# Side-chain variants of a nanobody designed against a viral tail fiber protein

## The starting design and its site

The starting design was a 123-residue nanobody (VHH) modelled against a viral tail fiber protein, on a surface made of helices and adjoining loops. All structures and effects on binding described here were predicted by computation, and none was measured.

Target sequence, possibly a single domain of the protein: MKKTNPFALFRTSTNDEVNGVVVNYGSFRVTVAYAGGANTDYNRLLMKLGKPYLKLIKSGNLPEEVTKEIDEKLYTQTIIKNFEVDVAEEGAEAPVWKRGIPTEEGEVLDYNEENLVSLLRSLPHLFEDIKSFAQDMSNYKPDLEVAKGN

Starting nanobody: EVQLVESGGGVVQPGRSLRLSCAASGFTISSYYMHWVRQAPGKGLEWIGNINARGITKYNPSLKSLVTISRDDSTNTLYLQMNSLRAEDTAIYYCAREDPPRDFGEYLYIAYWGKGTLVTVSS

Modelled complex:
Amino acid sequence: MKKTNPFALFRTSTNDEVNGVVVNYGSFRVTVAYAGGANTDYNRLLMKLGKPYLKLIKSGNLPEEVTKEIDEKLYTQTIIKNFEVDVAEEGAEAPVWKRGIPTEEGEVLDYNEENLVSLLRSLPHLFEDIKSFAQDMSNYKPDLEVAKGN
Amino acid sequence: EVQLVESGGGVVQPGRSLRLSCAASGFTISSYYMHWVRQAPGKGLEWIGNINARGITKYNPSLKSLVTISRDDSTNTLYLQMNSLRAEDTAIYYCAREDPPRDFGEYLYIAYWGKGTLVTVSS
Repeated sequence: MKKTNPFALFRTSTNDEVNGVVVNYGSFRVTVAYAGGANTDYNRLLMKLGKPYLKLIKSGNLPEEVTKEIDEKLYTQTIIKNFEVDVAEEGAEAPVWKRGIPTEEGEVLDYNEENLVSLLRSLPHLFEDIKSFAQDMSNYKPDLEVAKGN
Repeated sequence: EVQLVESGGGVVQPGRSLRLSCAASGFTISSYYMHWVRQAPGKGLEWIGNINARGITKYNPSLKSLVTISRDDSTNTLYLQMNSLRAEDTAIYYCAREDPPRDFGEYLYIAYWGKGTLVTVSS
């Protein structure tokens, strides 16, 4: 196991929460920030979007449709920092990453919120995997034990 | 039982400073991201900032120069220092605990809130 110096360890742990960790799915990869913690954009947006529903949130009665709408905004605007498709020719020695949103037909569309929302709606299992990754603090921790859970 | 009790609010003159406290019980405050959030009359919630287990703080960029978050582990207390207060800083101030992510589908990771403490900045 490789030792890290204290500057790399402590600086990179919060940096990953904000700037994201690359999750490689093979033919594409997604840069995923943490859903909370040091991710100030997420914290601010969640508070803004949660205002009309605070009573329902506290009672555990937030409707599924509202939850989906909030998720799409939170993830596309504050969690997914980059999306790249491998456009290397068959047999290439290394991937060639192009920023963009893949389509079922094999096109690579411009990276923007509209195209990303469309992709996530078409691939709900991908969206759930990204959420699972973003909600797991261990994906963003250094090797040190940081906190005990309840 | 997890409890958060804010205190230190009151009426202050513009330009003054004020320190709010959040006494935590039922858990160790240094084991969690702890947040300050405020709500001005008739407005939405505004995230102020947080502090993590290692004492690293993050702030809402619009408030960064006005606030400082700190923690006293020996008294299990979170603090919010506010400087150069203005009328728009009039709000109910809440402390809140971020729960570690545990399950898919939990969207509001801040599950425990205090009752709030009112700060009124009167000219």

Numbering runs sequentially along each chain and follows no antibody scheme.

All three complementarity-determining regions (CDRs) converged on the target loop around Gly37, which was met by binder Tyr33, Asn50 and Glu98. CDR2 also reached target Ser13 and Thr14, while binder Tyr107, Leu108 and Tyr109 in CDR3 lay against helical parts of the site. The framework took part as well: its Val37, Leu45 and Trp113 gathered around target Met47, and its Trp47, Asn60 and Pro61 met target Arg44.

Each variant carried one edit, chosen by a script, and was compared with the incumbent, the best design up to that point.

## Side chains across the CDRs

Tyr107Ser shortened a CDR3 residue that had rested against target Thr67 and Asp71 and formed a hydrogen bond with the latter. The edit was predicted to impair binding severely. No reliable pose emerged for the variant. Serine retains a hydroxyl, but it probably could neither carry that group as far as Asp71 nor cover the surface that the ring had occupied.

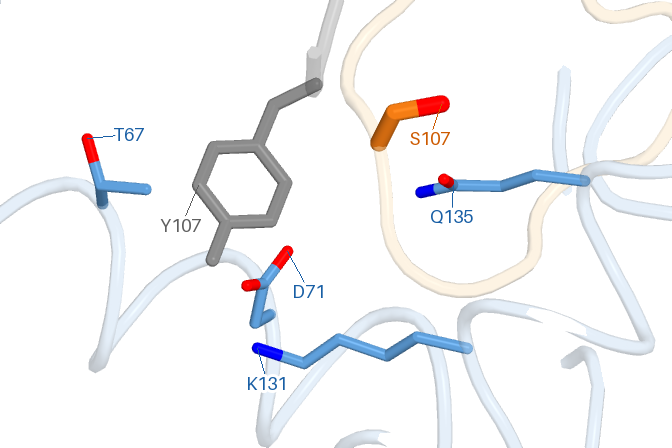
Tyr107Ser laid onto the incumbent's pose, with the old side chain in gray, the new one in orange and target residues, including Thr67 and Asp71, in blue. Throughout, dashed lines are the polar contacts of just the one model drawn; only those that persist from model to model count as bonds in the text.

In CDR2, Arg54Leu replaced an arginine that had been hydrogen-bonded to target Ser13. This variant underperformed by a wide margin in silico and could not be placed on the target with confidence. Leucine's side chain cannot form hydrogen bonds, so the position may have depended on the reach and polar tip of arginine.

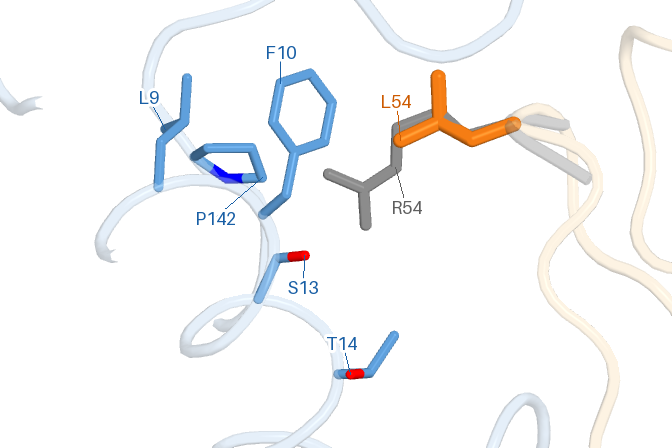
Arg54Leu superimposed on the incumbent's pose, near target Phe10, Ser13 and Thr14.

Ala53Ile enlarged the neighboring binder residue, which had made no consistent contact with the target. The resulting nanobody was predicted to bind more weakly, and its pose was uncertain. The contacts offered no explanation, although a bulky, β-branched side chain might have disturbed the CDR2 turn.

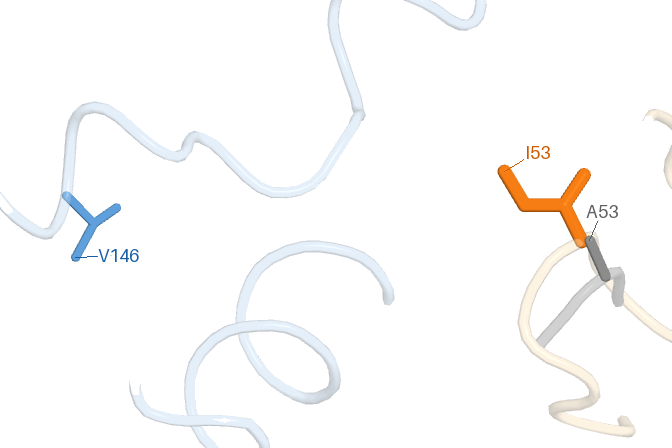
Ala53Ile, shown with target Val146.

Tyr32Ser removed an aromatic ring from CDR1, at another position without a steady partner on the target. The edit was predicted to be very harmful, and it left the complex poorly defined. No lost contact accounted for this. The ring may instead have supported the binder's own loops, including the placement of the adjacent Tyr33.

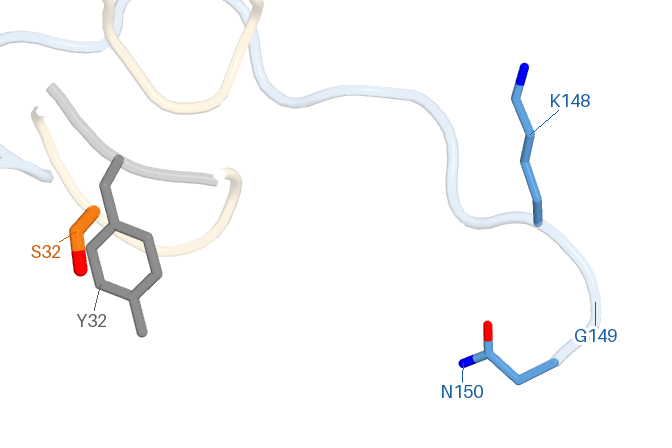
Tyr32Ser, shown with target Lys148, Gly149 and Asn150.

At the end of CDR1, His35Thr altered a residue that had only grazed target Asn43. Threonine was predicted to impair binding, and no dependable arrangement of the two chains was found. So faint a contact explained little, but the histidine could have filled space beneath the binding loops that the smaller threonine left empty.

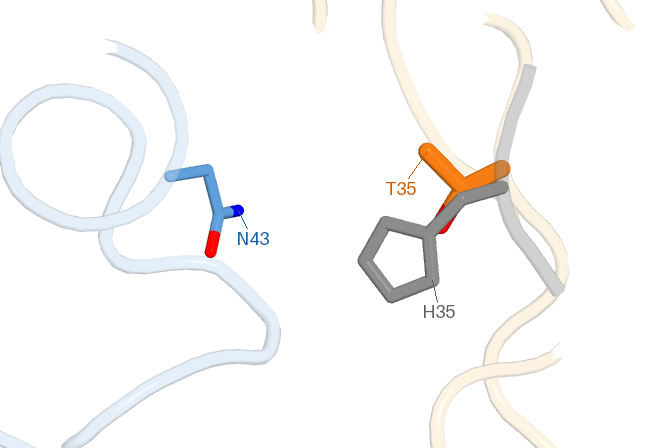
His35Thr beside target Asn43.

## Around target Ala38 and Gln135

Lys58Glu reversed the charge of a CDR2 residue that had lain against target Ala38 and Thr40. The variant was predicted to bind much more weakly and had no well-defined pose. Neither target residue is charged, so no salt bridge with them had been lost. A carboxylate may simply have been costly to bury beside this neutral patch.

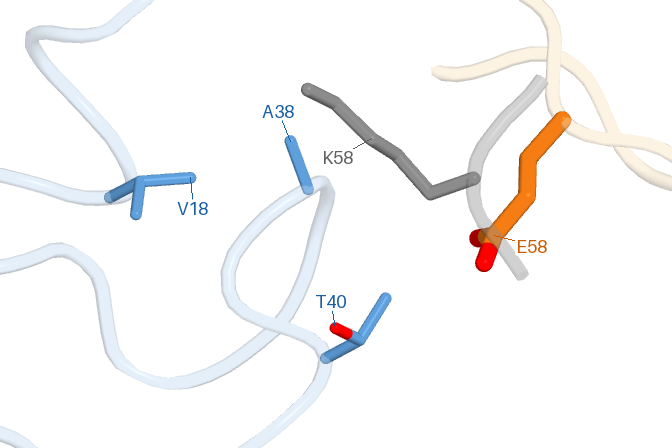
Lys58Glu with target Val18, Ala38 and Thr40.

Pro101Glu placed an acidic residue in CDR3 where proline had leaned on target Gln135. In silico, it underperformed the incumbent badly. Its position on the target was unresolved, so any new contacts were unknown. Repulsion from the nearby target Asp136 was one plausible cause.

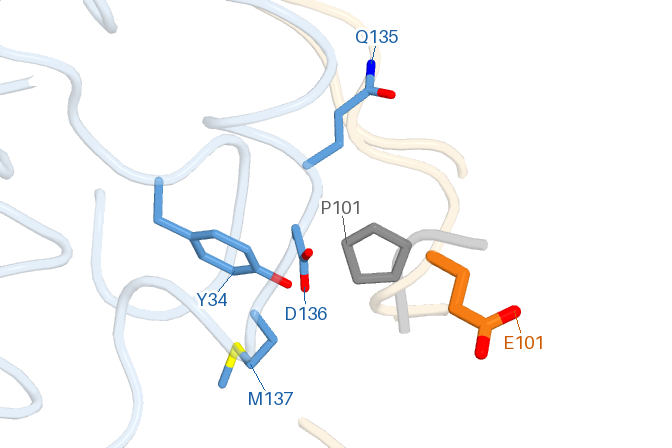
Pro101Glu laid onto the incumbent's pose, with target Tyr34, Gln135, Asp136 and Met137.

Tyr33Phe deleted the hydroxyl of a CDR1 tyrosine. That residue had formed hydrogen bonds with target Glu17 and the backbone of Ala38 while nestling against Glu17, Gly37 and Met137. The edit was predicted to be harmful, and the variant lacked a trustworthy pose. Because phenylalanine preserves the ring, the result suggested that the hydroxyl's hydrogen bonds mattered in their own right.

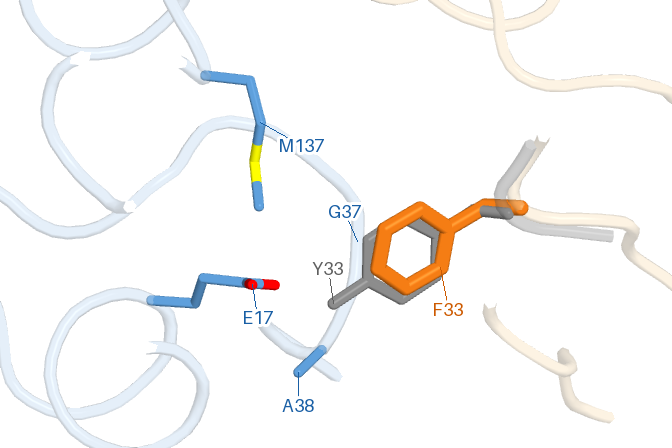
Tyr33Phe among target Glu17, Gly37, Ala38 and Met137.

Lys58Ser put a small, neutral side chain in place of the binder lysine that had contacted target Ala38 and Thr40. It was predicted to improve binding greatly, and the variant became the incumbent. Serine only brushed those same residues. Elsewhere, binder Glu98 gained a hydrogen bond to target Tyr34 and binder Arg102 settled against target Gln135, although binder Tyr107 lost its hydrogen bond to target Asp71. Taken with the glutamate result, this suggested that a long, charged side chain of either sign suited the patch poorly, and that a small one let the loops seat better.

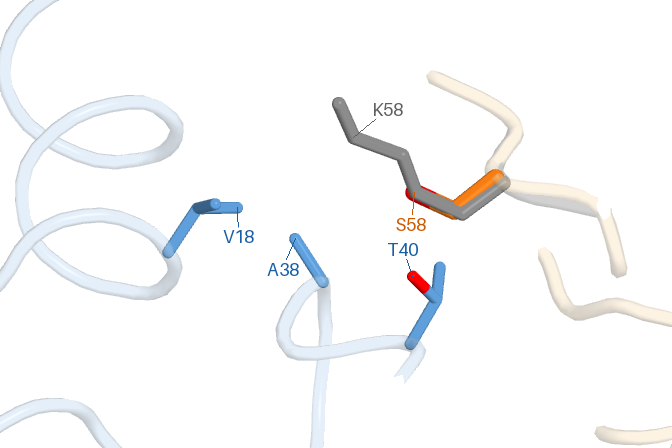
Lys58Ser with target Val18, Ala38 and Thr40.

With Ser58 carried forward, Arg102Leu replaced a CDR3 arginine that had touched target Ala35 and Gln135 and hydrogen-bonded to the Ala35 backbone. Much weaker binding was predicted. Leucine found no lasting contact, and renewed packing of binder Pro101 against target Gln135 apparently did not compensate. Reaching the target backbone from this position probably required a long hydrogen-bond donor.

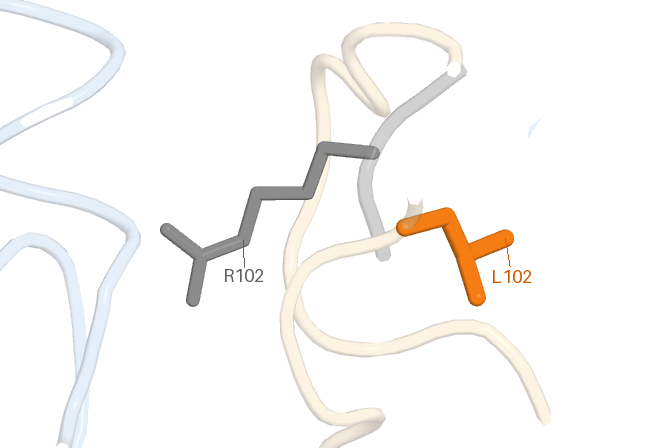
Arg102Leu, with the incumbent laid onto the variant's pose and no target residue near enough to be drawn.

Asn50Thr changed the CDR2 residue that had made a hydrogen bond to the backbone of target Gly37. The edit was predicted to be highly harmful, and no convincing pose was obtained. Threonine is also polar, but it is shorter and branches close to the main chain, so it probably could not reproduce the geometry of the amide.

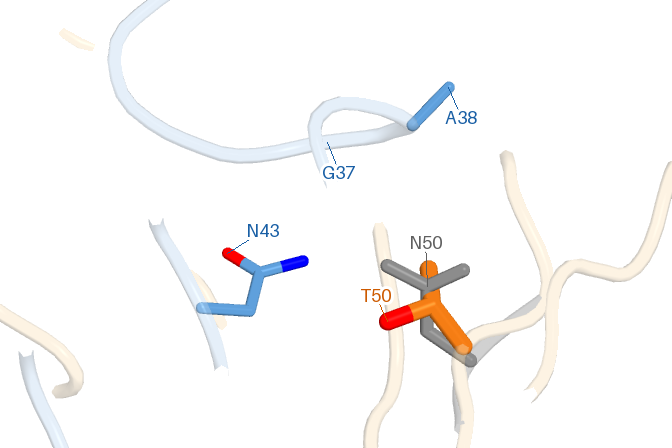
Asn50Thr superimposed on the incumbent's pose, near target Gly37, Ala38 and Asn43.

Pro101His exchanged a CDR3 proline that, in the Ser58 incumbent, no longer touched the target consistently. The variant outperformed that design in silico and replaced it. Histidine formed a hydrogen bond with target Asp136, binder Pro100 gained a backbone-to-backbone hydrogen bond with target Met137, and binder Tyr107 recovered its bond to target Asp71. In exchange, binder Leu108 lost contact with target Ile57, as did binder Tyr109 with target Gly36 and Tyr42. A side chain able to donate a hydrogen bond probably suited the aspartate, which would also fit the poor result with glutamate here.

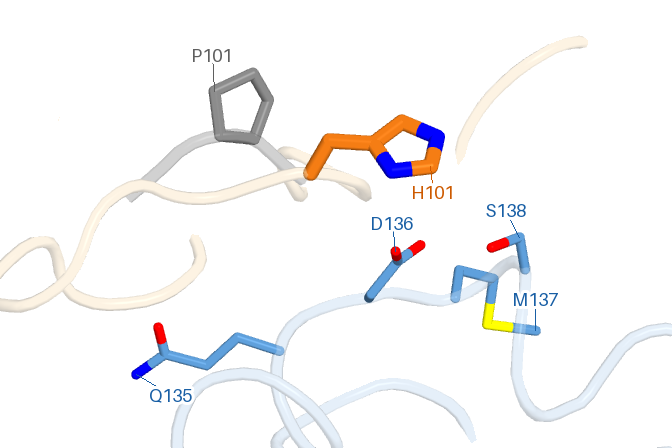
Pro101His beside target Gln135, Asp136, Met137 and Ser138.

Tyr33Leu was made in the design carrying Ser58 and His101, where the tyrosine still bonded to target Glu17 and the Ala38 backbone and lay against Gly37 and Met137. Leucine was predicted to impair binding sharply, leaving the pose undetermined. The penalty was larger than that of phenylalanine, albeit against a different incumbent, which suggested that both the flat ring and its hydroxyl contributed.

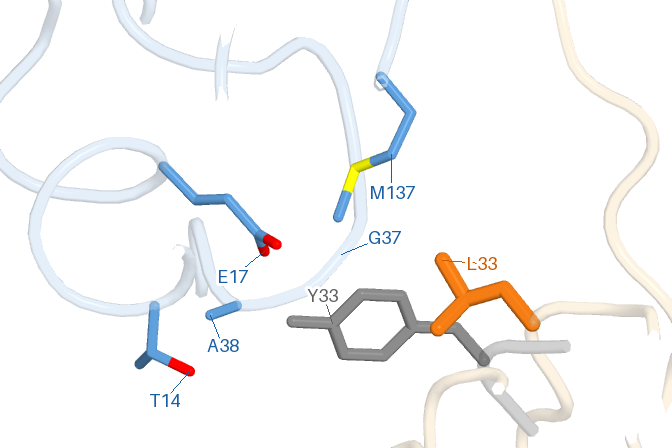
Tyr33Leu among target Thr14, Glu17, Gly37, Ala38 and Met137.

## Along CDR3

Glu98Leu substituted a hydrophobic side chain for a binder glutamate that had contacted target Tyr34 and Gly36, with hydrogen bonds to Tyr34 and the Gly37 backbone. The variant underperformed in silico. Leucine lay against target Met47 instead, and the pose shifted. Binder Arg102 gained a salt bridge with target Glu128, and the backbones of binder His101 and Arg102 bonded to target Gln135. However, the bonds from binder Pro100 to target Met137 and from binder Arg102 to target Ala35 disappeared, along with a contact between binder Leu45 and target Leu54. The glutamate had probably helped hold CDR3 in register with the target loop.

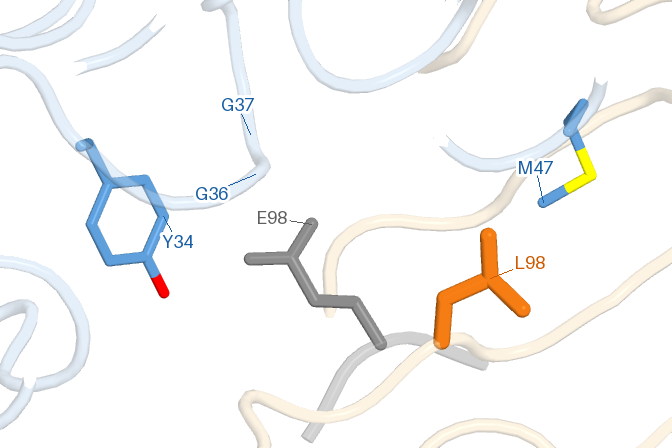
Glu98Leu with target Tyr34, Gly36, Gly37 and Met47.

Arg102Leu was then tested with His101 alongside it. In this incumbent, the arginine had bonded to the backbone of target Ala35 and rested against target Gln135. The edit was predicted to be harmful, though less so than before. Leucine again made no stable contact, and hydrogen bonds were lost between binder Pro100 and target Met137 and between binder Tyr107 and target Asp71. The arginine may therefore have steadied other parts of CDR3 as well.

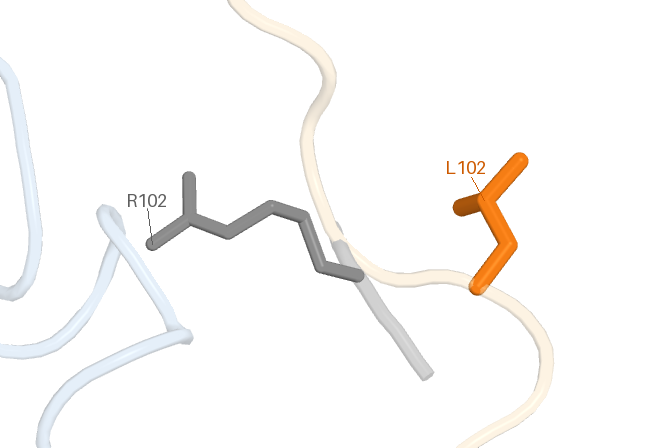
Arg102Leu, with the His101 incumbent laid onto the variant's pose and no target residue within drawing range.

Glu106Pro introduced a conformationally restricted residue into CDR3 where glutamate had only skimmed target Gln135. This variant was predicted to bind more tightly and became the incumbent. Proline itself made just marginal contact with target Tyr42 and Gln135. Binder Arg102 gained a hydrogen bond to the backbone of target Gln135, and binder Leu108 came to rest against target Ile57 and Lys58. Meanwhile, binder Leu45 lost contact with target Met47 and Leu54, and binder Glu98 with target Gly36. The benefit was probably indirect, arising from a stiffer loop or the removal of an unpaired charge.

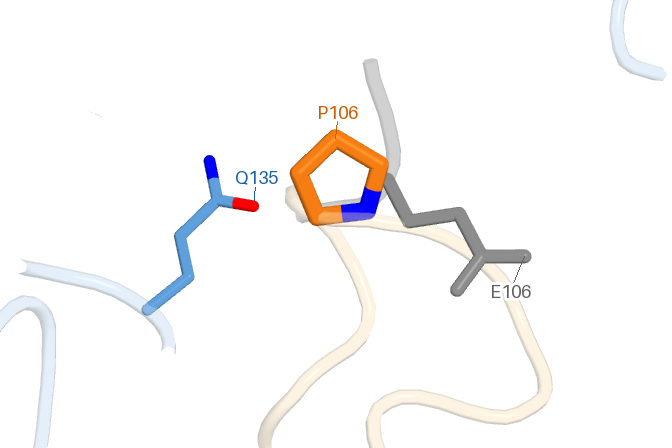
Glu106Pro beside target Gln135.

## The interface as a whole

The best design overall combined Lys58Ser, Pro101His and Glu106Pro. It far outperformed the starting nanobody in silico, and its interface was predicted with confidence.

Final nanobody: EVQLVESGGGVVQPGRSLRLSCAASGFTISSYYMHWVRQAPGKGLEWIGNINARGITSYNPSLKSLVTISRDDSTNTLYLQMNSLRAEDTAIYYCAREDPHRDFGPYLYIAYWGKGTLVTVSS

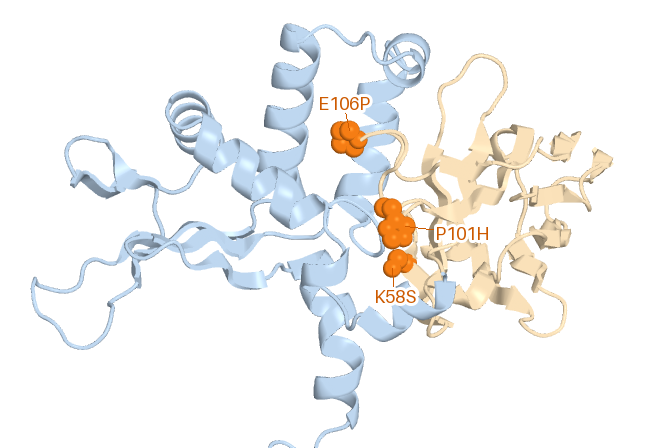
The final complex, with the target in pale blue, the binder in pale orange and the side chains that differ from the start as orange spheres.

The predictions favored a binder that met the target loop from Tyr34 to Ala38 with well-placed polar groups, many directed at its backbone. On the binder, these were Tyr33, which also bonded to target Glu17, together with Asn50, Glu98 and Arg102. Binder Arg54 was preferred over leucine opposite target Ser13, although in the final complex it lay near the like charge of target Lys141.

The target's helices were largely covered by aromatic and aliphatic side chains. Binder Tyr107 ended among target Leu46, Ile57, Leu62, Ile70 and Leu74 while bonding to Asp71, a setting suited to a large ring with a polar tip. Binder Leu108 and Tyr109 extended this surface, and framework Val37, Trp47, Asn60 and Pro61 covered the region around target Arg44 and Met47, although none of these was varied.

The retained edits lay outside these main contacts. They pointed to a small, neutral residue at binder position 58, proline at 106 and histidine at 101, though the histidine's bond to target Asp136 was not among the final design's steady contacts. The predictions disfavored glutamate at binder positions 58 and 101, leucine in place of the hydrogen-bonding side chains tested, extra bulk at Ala53, and smaller residues at Tyr32 and His35, even though those last positions scarcely met the target.